Changing a helical minibinder against a RelE/ParE family toxin

The target is a type II toxin-antitoxin system RelE/ParE family toxin from Enterobacterales.

Target sequence: MACYKLTEDAREDLREIKGFSLKQFGGLVARDYLAGMRVTLQHLAEMPHMGTDEAEDLLPGVWSFPYMSHAIYYRVVTEGITVIGIIHQSRLPRRLLNRER

Starting binder: DEEDEDEEEIMEEQMQQFKKFLEFVIKKVKKVKKKKGGGHHHEKKKQAKLLVLTVKRQYKFFKKYNKNKKSIKKMKKLYKKLMKLA

Co-folded model of the target and the binder:
Amino acid sequence: MACYKLTEDAREDLREIKGFSLKQFGGLVARDYLAGMRVTLQHLAEMPHMGTDEAEDLLPGVWSFPYMSHAIYYRVVTEGITVIGIIHQSRLPRRLLNRER
Amino acid sequence: DEEDEDEEEIMEEQMQQFKKFLEFVIKKVKKVKKKKGGGHHHEKKKQAKLLVLTVKRQYKFFKKYNKNKKSIKKMKKLYKKLMKLA
């Protein structure tokens, strides 16, 4: 019953990550990186409070969880999570502010 | 040559983030092991198990693809510490 959904912005984040990974590392590495991310998303859907509550520092109702060099940003919903962004950890998550507008 | 250096630099950055995550998970598991009872002990134990599984997957990724064996050796020491705790 627990599942994850991606906003359109989060889907675009994944496409960017896939493209970058393919360019830098080739198909094998990129595939395994994204497969691990999908497993992590499913685990977060099953235990949404495993992450860090970002309400004070970013946006109300937003949580984060690190995966490799990225941070997964999501909201907790009744049947799991909605992923709103997947942002490289060296970047400020300013993209998320525009998405909530 | 330059492309290889960029790949190694990017992979090393990922290793440093994984090190931070690994240290976080070690601390979390220690807290769960020390704390007895409480209303949420079962849930915290399940969360810790999922965190350990996430570490195992990320560690396997680095073992498979990281070309810097010195960095992997440092991570292996921390990983073994976590596996003994878990």
């Amino acid at each position: 019953m627990a599942c994850y959904k991606l906003t359109e912005d989060a889907r675009e984040d994944l496409r960017e990550i896939k493209g970058f990974s393919l360019k830098q590392f080739g198909g094998l590495v990129a595939r395994d990186y994204l497969a691990g991310m999908r497993v992590t998303l499913q685990h977060l859907a099953e235990m949404p409070h495993m992450g860090t509550d970002e309400a004070e520092d970013l946006l109300p109702g937003v949580w984060s969880f690190p995966y490799m060099s990225h941070a997964i940003y999501y909201r907790v919903v009744t049947e799991g999570i909605t992923v709103i962004g997947i942002i490289h950890q060296s970047r400020l998550p300013r993209r998320l502010l525009n998405r909530e507008r | 040559d330059e492309e290889d250096e960029d790949e190694e630099e990017i992979m090393e950055e990922q290793m440093q983030q994984f090190k931070k995550f690994l240290e976080f998970v070690i601390k979390k598991v220690k807290k769960v092991k020390k704390k007895k009872g409480g209303g949420h002990h079962h849930e915290k134990k399940k969360q810790a198990k999922l965190l350990v599984l996430t570490v195992k997957r990320q560690y396997k990724f680095f073992k498979k693809y990281n070309k810097n064996k010195k960095s992997i050796k440092k991570m292996k020491k921390l990983y073994k510490k976590l596996m003994k705790l878990a």

All structures and effects on binding described here are computed, not measured.

Step 1. Changing binder leucine 51 to alanine decreases predicted affinity. In the starting design, our first reference, this second-helix leucine rests against target Met50 and Phe65. A methyl group probably covers too little of that hydrophobic patch, although the variant cannot be placed reliably enough to tell. Leucine stays.

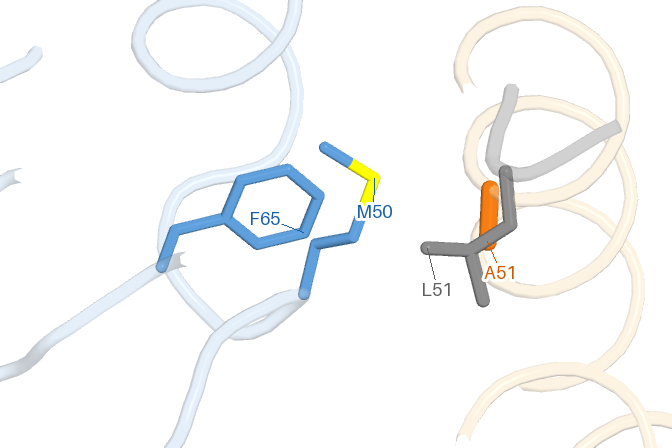
Leucine 51 to alanine beside target Met50 and Phe65, with the old side chain gray, the new one orange and target residues blue. Throughout, dashed lines are the polar contacts of just the one model drawn; the text follows the consensus of the predictions, so the two can differ.

Step 2. Changing leucine 50 to tyrosine is predicted to be beneficial. The tyrosine preserves leucine's contacts with target His43, Met47 and Met50, and also reaches Glu46, forming a hydrogen bond. A longer side chain may cover this surface better, but the step does not separate reach from hydrogen bonding. This design becomes the reference.

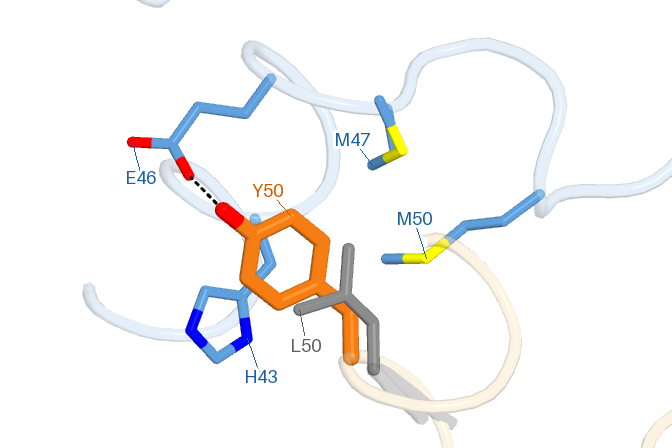
Leucine 50 to tyrosine, with target His43, Glu46, Met47 and Met50.

Step 3. With glutamate 7 changed to glutamine and glutamine 47 to isoleucine, predicted affinity increases. In the first helix, Gln7 still meets target Phe25 and adds a hydrogen bond to the backbone of target Gln24, which an amide can donate and a carboxylate cannot. Ile47 offers target Met47 and Met50 a nonpolar neighbor in place of a polar one. Either change could be responsible, and both are carried forward.

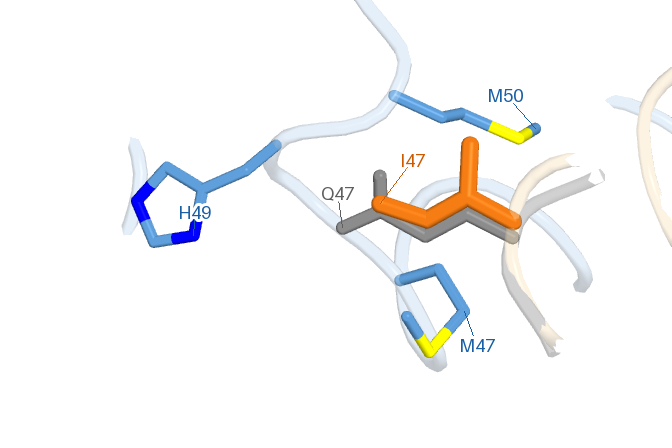
Glutamine 47 to isoleucine, with target Met47, His49 and Met50.

Step 4. Predicted affinity increases when glutamine 17 changes to tyrosine. This first-helix position stays against target Ser69 and Gln89 and exchanges Met68 for His88. Elsewhere, binder Phe24 reaches target Pro66, and binder Lys28 hydrogen-bonds to the backbone of target Gly51. The gain may come from the ring's broader surface or from these distant adjustments. Tyr17 joins the reference.

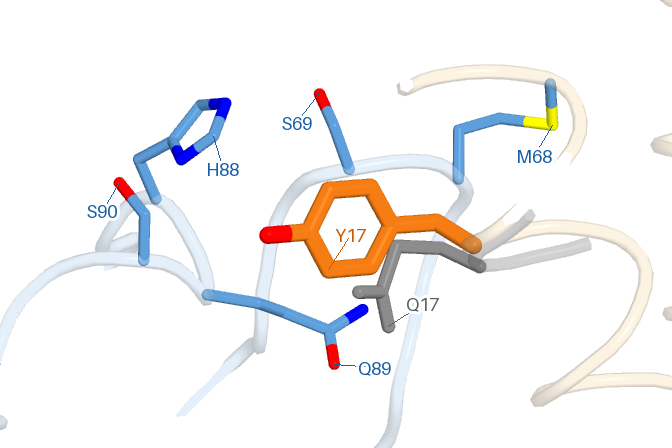
Glutamine 17 to tyrosine, with target Met68, Ser69, His88, Gln89 and Ser90.

Step 5. Changing glutamate 13 to aspartate and phenylalanine 61 to threonine is predicted to be neutral. Position 13 loses a marginal contact with target His88. Thr61 gives up target Val29, retains Tyr33 and Met68, and hydrogen-bonds to Asp32. Binder Arg57 gains a salt bridge to that aspartate while binder Tyr65 lets go of it, so gains and losses may cancel. Neither change is kept.

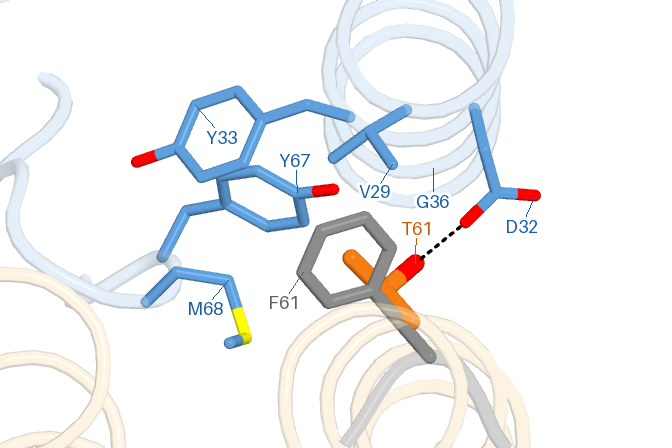
Phenylalanine 61 to threonine, with target Val29, Asp32, Tyr33 and Met68.

Step 6. When leucine 51 changes to glutamine and arginine 57 to isoleucine, predicted affinity increases greatly. Gln51 leaves target Phe65 but stays against Met50 and hydrogen-bonds to its backbone. Where arginine met only target Gly36, isoleucine also reaches Val39, a nonpolar surface that plausibly suits an uncharged side chain. The first helix adjusts too: binder Gln14 gains target Met68 and Ser69, and binder Tyr17 trades target His88 for a hydrogen bond to the Ser90 backbone. The distant contacts from step 4 disappear. The pair shares the credit and enters the reference.

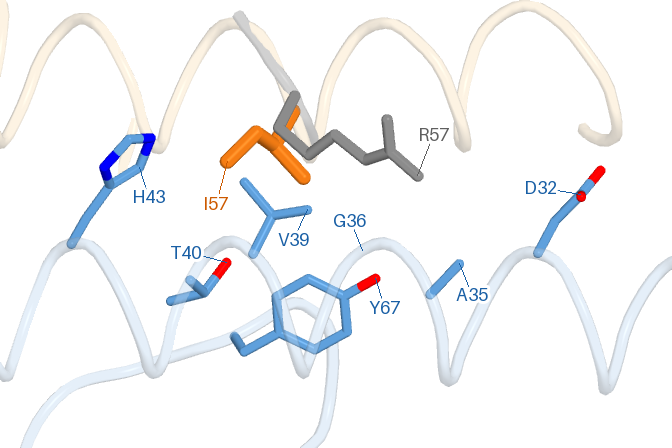
Arginine 57 to isoleucine, with nearby target residues including Gly36 and Val39.

Step 7. Changing lysine 64 to arginine leaves predicted affinity about the same. Both form a salt bridge with target Asp32, so either positive group appears to serve. The reference keeps lysine.

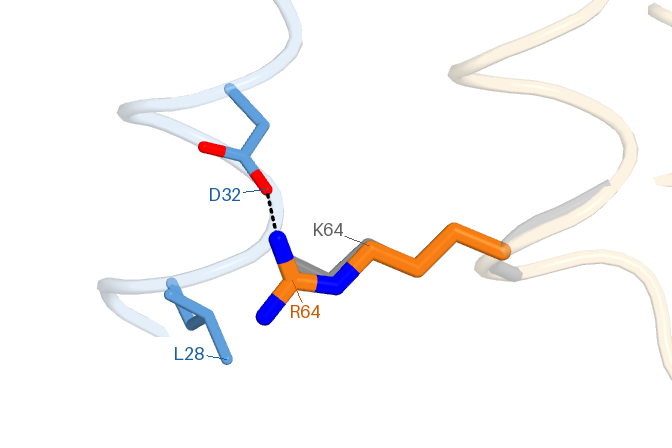
Lysine 64 to arginine, with target Leu28 and Asp32.

Step 8. A change of threonine 54 to serine is predicted to be neutral. Threonine touches target His43, Met50 and Phe65, whereas serine, one methyl group smaller, touches only Phe65. The lost contacts seem to contribute little. Threonine is retained.

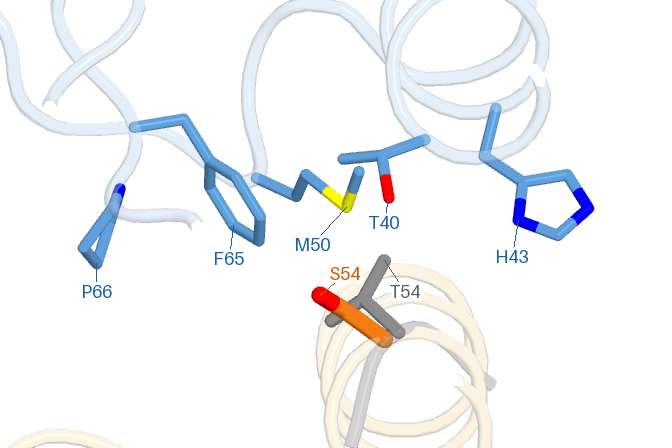
Threonine 54 to serine, with target His43, Met50 and Phe65.

Step 9. Predicted affinity holds steady when leucine 53 changes to methionine. Each lies against target His43 alone, and the more flexible chain finds no additional partner. Leucine remains.

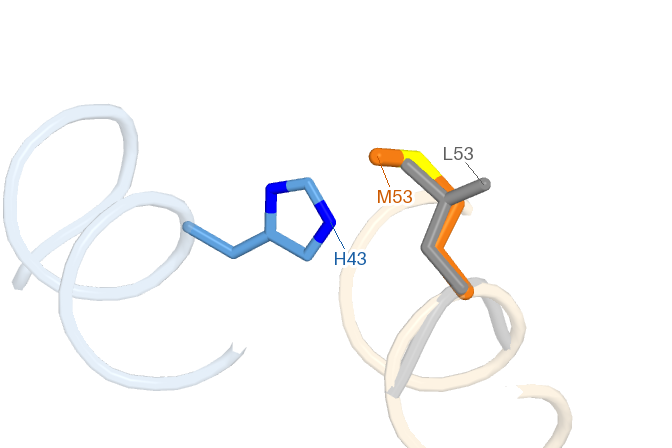
Leucine 53 to methionine, with target His43.

Step 10. Changing glutamine 51 to tryptophan is predicted to be neutral. Tryptophan keeps the hydrogen bond to the backbone of target Met50 and adds contact with Phe65, while binder Thr54 loses target Met50. The site evidently has room for a large ring, though the bulk brings no net gain. Gln51 stays.

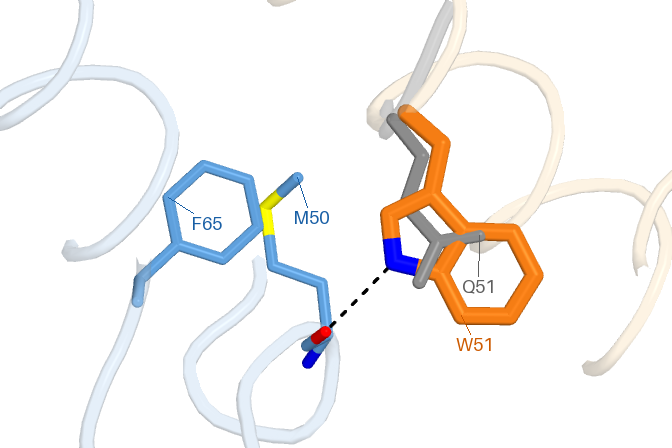
Glutamine 51 to tryptophan, with target Met50 and Phe65.

Step 11. With phenylalanine 61 changed to leucine, predicted affinity is essentially unchanged. Leucine stays against target Asp32 and Tyr33 and exchanges Val29 for Met68, which binder Phe18 ceases to touch. Together with step 5, this suggests that an aromatic ring is optional here. The reference keeps phenylalanine.

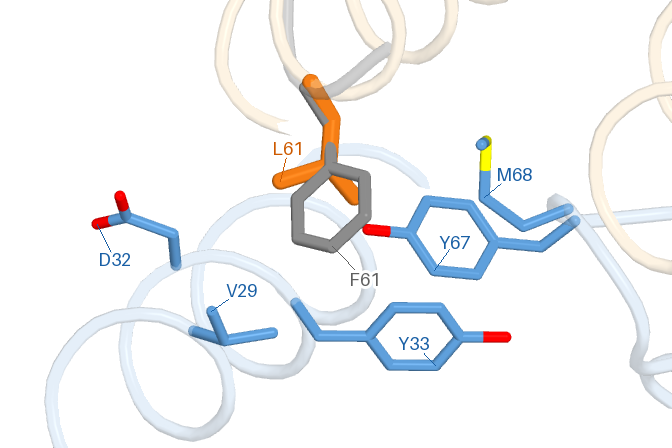
Phenylalanine 61 to leucine, with target Val29, Asp32, Tyr33 and Met68.

Step 12. Changing tyrosine 50 to methionine and glutamine 51 to leucine is predicted to be deleterious. The methionine covers the same target residues as tyrosine but cannot hydrogen-bond to Glu46. The leucine regains target Phe65 but loses the bond to the target's Met50 backbone. Further away, binder Tyr17 loses its bond to target Ser90 and moves against Met68 and His88. The lost polar links may explain the decrease, but this step cannot assign it to either change. Both are discarded.

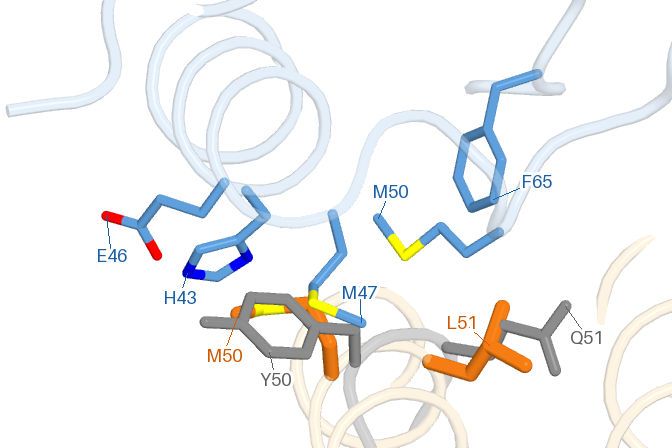
Tyrosine 50 to methionine and glutamine 51 to leucine, with target His43, Glu46, Met47, Met50 and Phe65.

Step 13. Changing glutamine 58 to glutamate has no appreciable effect on predicted affinity. Both lie against target Tyr67 and Met68 and hydrogen-bond to the Met68 backbone. Glutamate, lacking the amide donor, loses the bond to the backbone of target Pro66, and binder Thr54 slips from target His43 and Met50. These losses appear tolerable. Glutamine is retained.

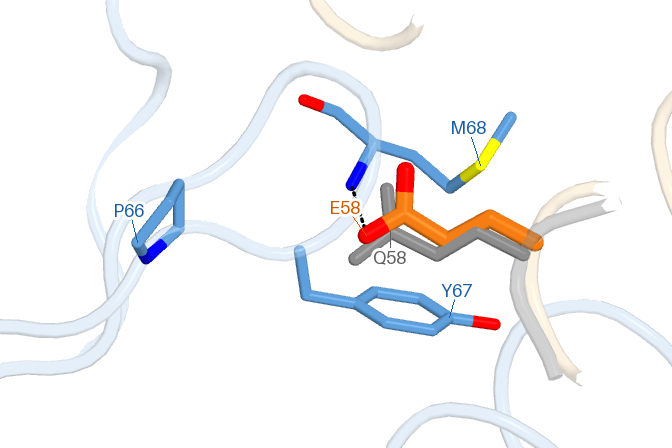
Glutamine 58 to glutamate, with target Pro66, Tyr67 and Met68.

Step 14. The change of glutamate 13 to methionine is predicted to be neutral. Glutamate only grazes target His88 and Ser90, and methionine only His88. The position is probably too peripheral for its charge to matter. Glu13 stays.

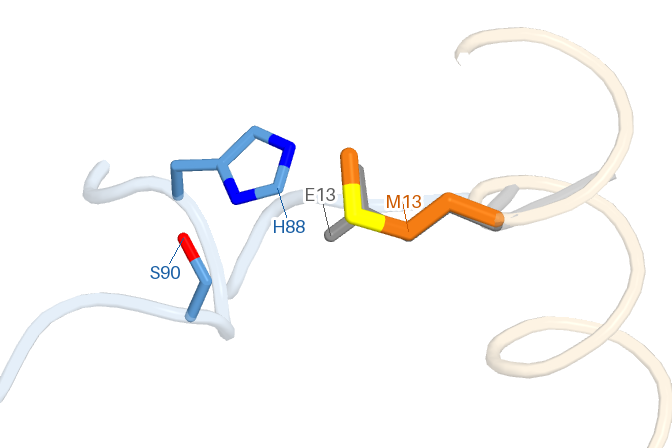
Glutamate 13 to methionine, with target His88 and Ser90.

Step 15. Predicted affinity is much the same after tyrosine 65 changes to phenylalanine. Removing the hydroxyl eliminates hydrogen bonds to target Asp32 and the Leu28 backbone, but the ring still rests on Leu28, Val29 and Asp32. Those bonds may do little more than replace bonds to water. The reference keeps tyrosine.

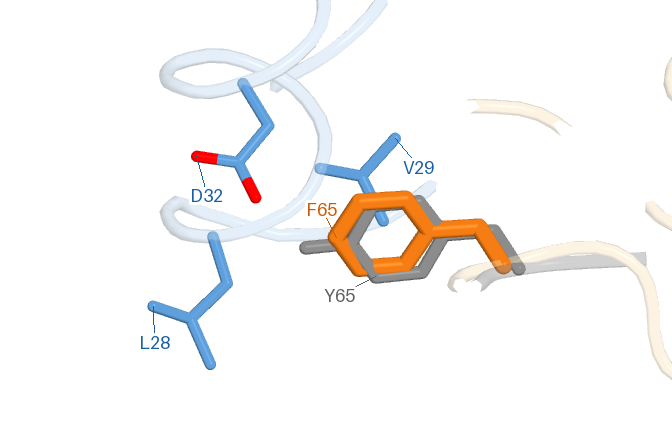
Tyrosine 65 to phenylalanine, with target Leu28, Val29 and Asp32.

Step 16. Changing tyrosine 50 to phenylalanine is predicted to be neutral. The ring still covers target His43, Glu46, Met47 and Met50, without the hydrogen bond to Glu46. The benefit in step 2 therefore probably owes more to coverage than to the hydroxyl. Tyrosine remains.

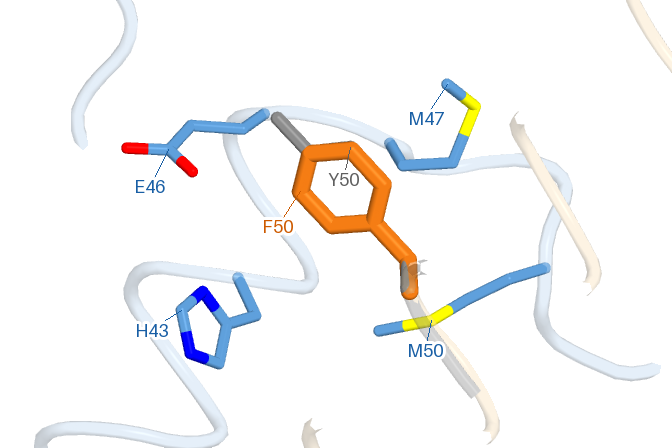
Tyrosine 50 to phenylalanine, with target His43, Glu46, Met47 and Met50.

Step 17. Changing methionine 11 to leucine and isoleucine 47 to alanine leaves predicted affinity level. Leu11 takes over the contact with target Phe25, and Ala47 still touches target Met47 and Met50. At least in this pairing, a small nonpolar side chain seems sufficient at position 47. Neither change is adopted.

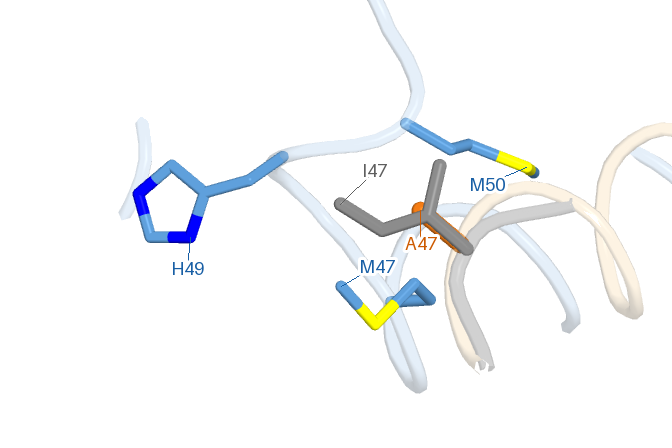
Isoleucine 47 to alanine, with target Met47, His49 and Met50.

Step 18. Changing tyrosine 50 to methionine on its own is predicted to be neutral. The methionine meets target His43, Met47 and Met50 but loses Glu46, while binder Leu53 and Thr54 lose target His43 and Met50, respectively. The contacts alone do not explain why methionine matches tyrosine when leucine falls short. The result does suggest that the decrease in step 12 comes from leucine 51, alone or in combination. Tyrosine stays.

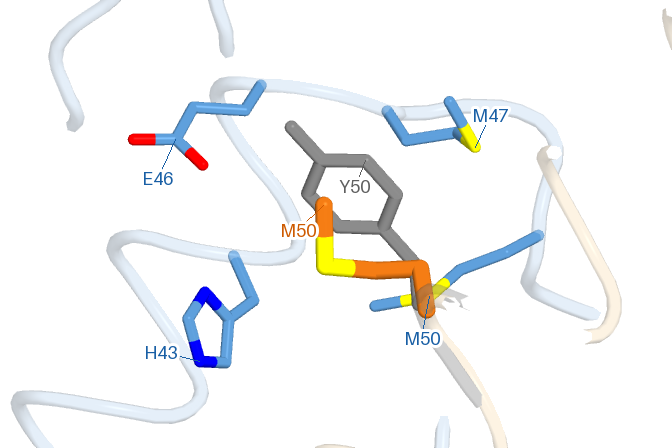
Tyrosine 50 to methionine, with target His43, Glu46, Met47 and Met50.

The best design is the reference from step 6, which carries Gln7, Tyr17, Ile47, Tyr50, Gln51 and Ile57. Its predicted affinity is far above that of the starting binder, and its interface is modelled with confidence.

Final binder: DEEDEDQEEIMEEQMQYFKKFLEFVIKKVKKVKKKKGGGHHHEKKKIAKYQVLTVKIQYKFFKKYNKNKKSIKKMKKLYKKLMKLA

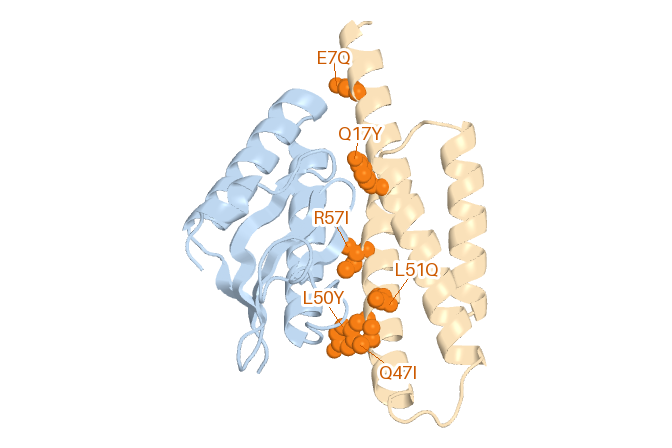
The final complex, with the target pale blue, the binder pale orange and side chains that differ from the start as orange spheres.

Against this target, the predictions favor a second helix that covers the patch around target His43, Met47, Met50 and Phe65. Binder position 50 does best with an aromatic ring or a long methionine. Position 51 favors a side chain that can hydrogen-bond to the target's Met50 backbone, such as glutamine or tryptophan. Isoleucine 57 over target Gly36 and Val39 accompanies glutamine 51 in the largest predicted gain, although it is never tested alone. Further along, position 58 bonds to the target's Met68 backbone, while position 61, a positive charge at 64 and a ring at 65 surround target Asp32; each tolerates the substitutions tried.

On the first helix, the predictions favor tyrosine 17 near target Ser69, Gln89 and Ser90. Glutamine 7 beside target Gln24 and Phe25 is favored in company with a nonpolar residue at 47. Binder Ile10 and Phe21, never varied, supply further hydrophobic contact with target Phe25 and Phe65, respectively.

The choices to avoid are alanine at 51, leucine at 50 and probably a return to leucine at 51. The hydroxyls at 50 and 65 appear dispensable one at a time, so a hydrogen bond in a model does not by itself imply higher predicted affinity.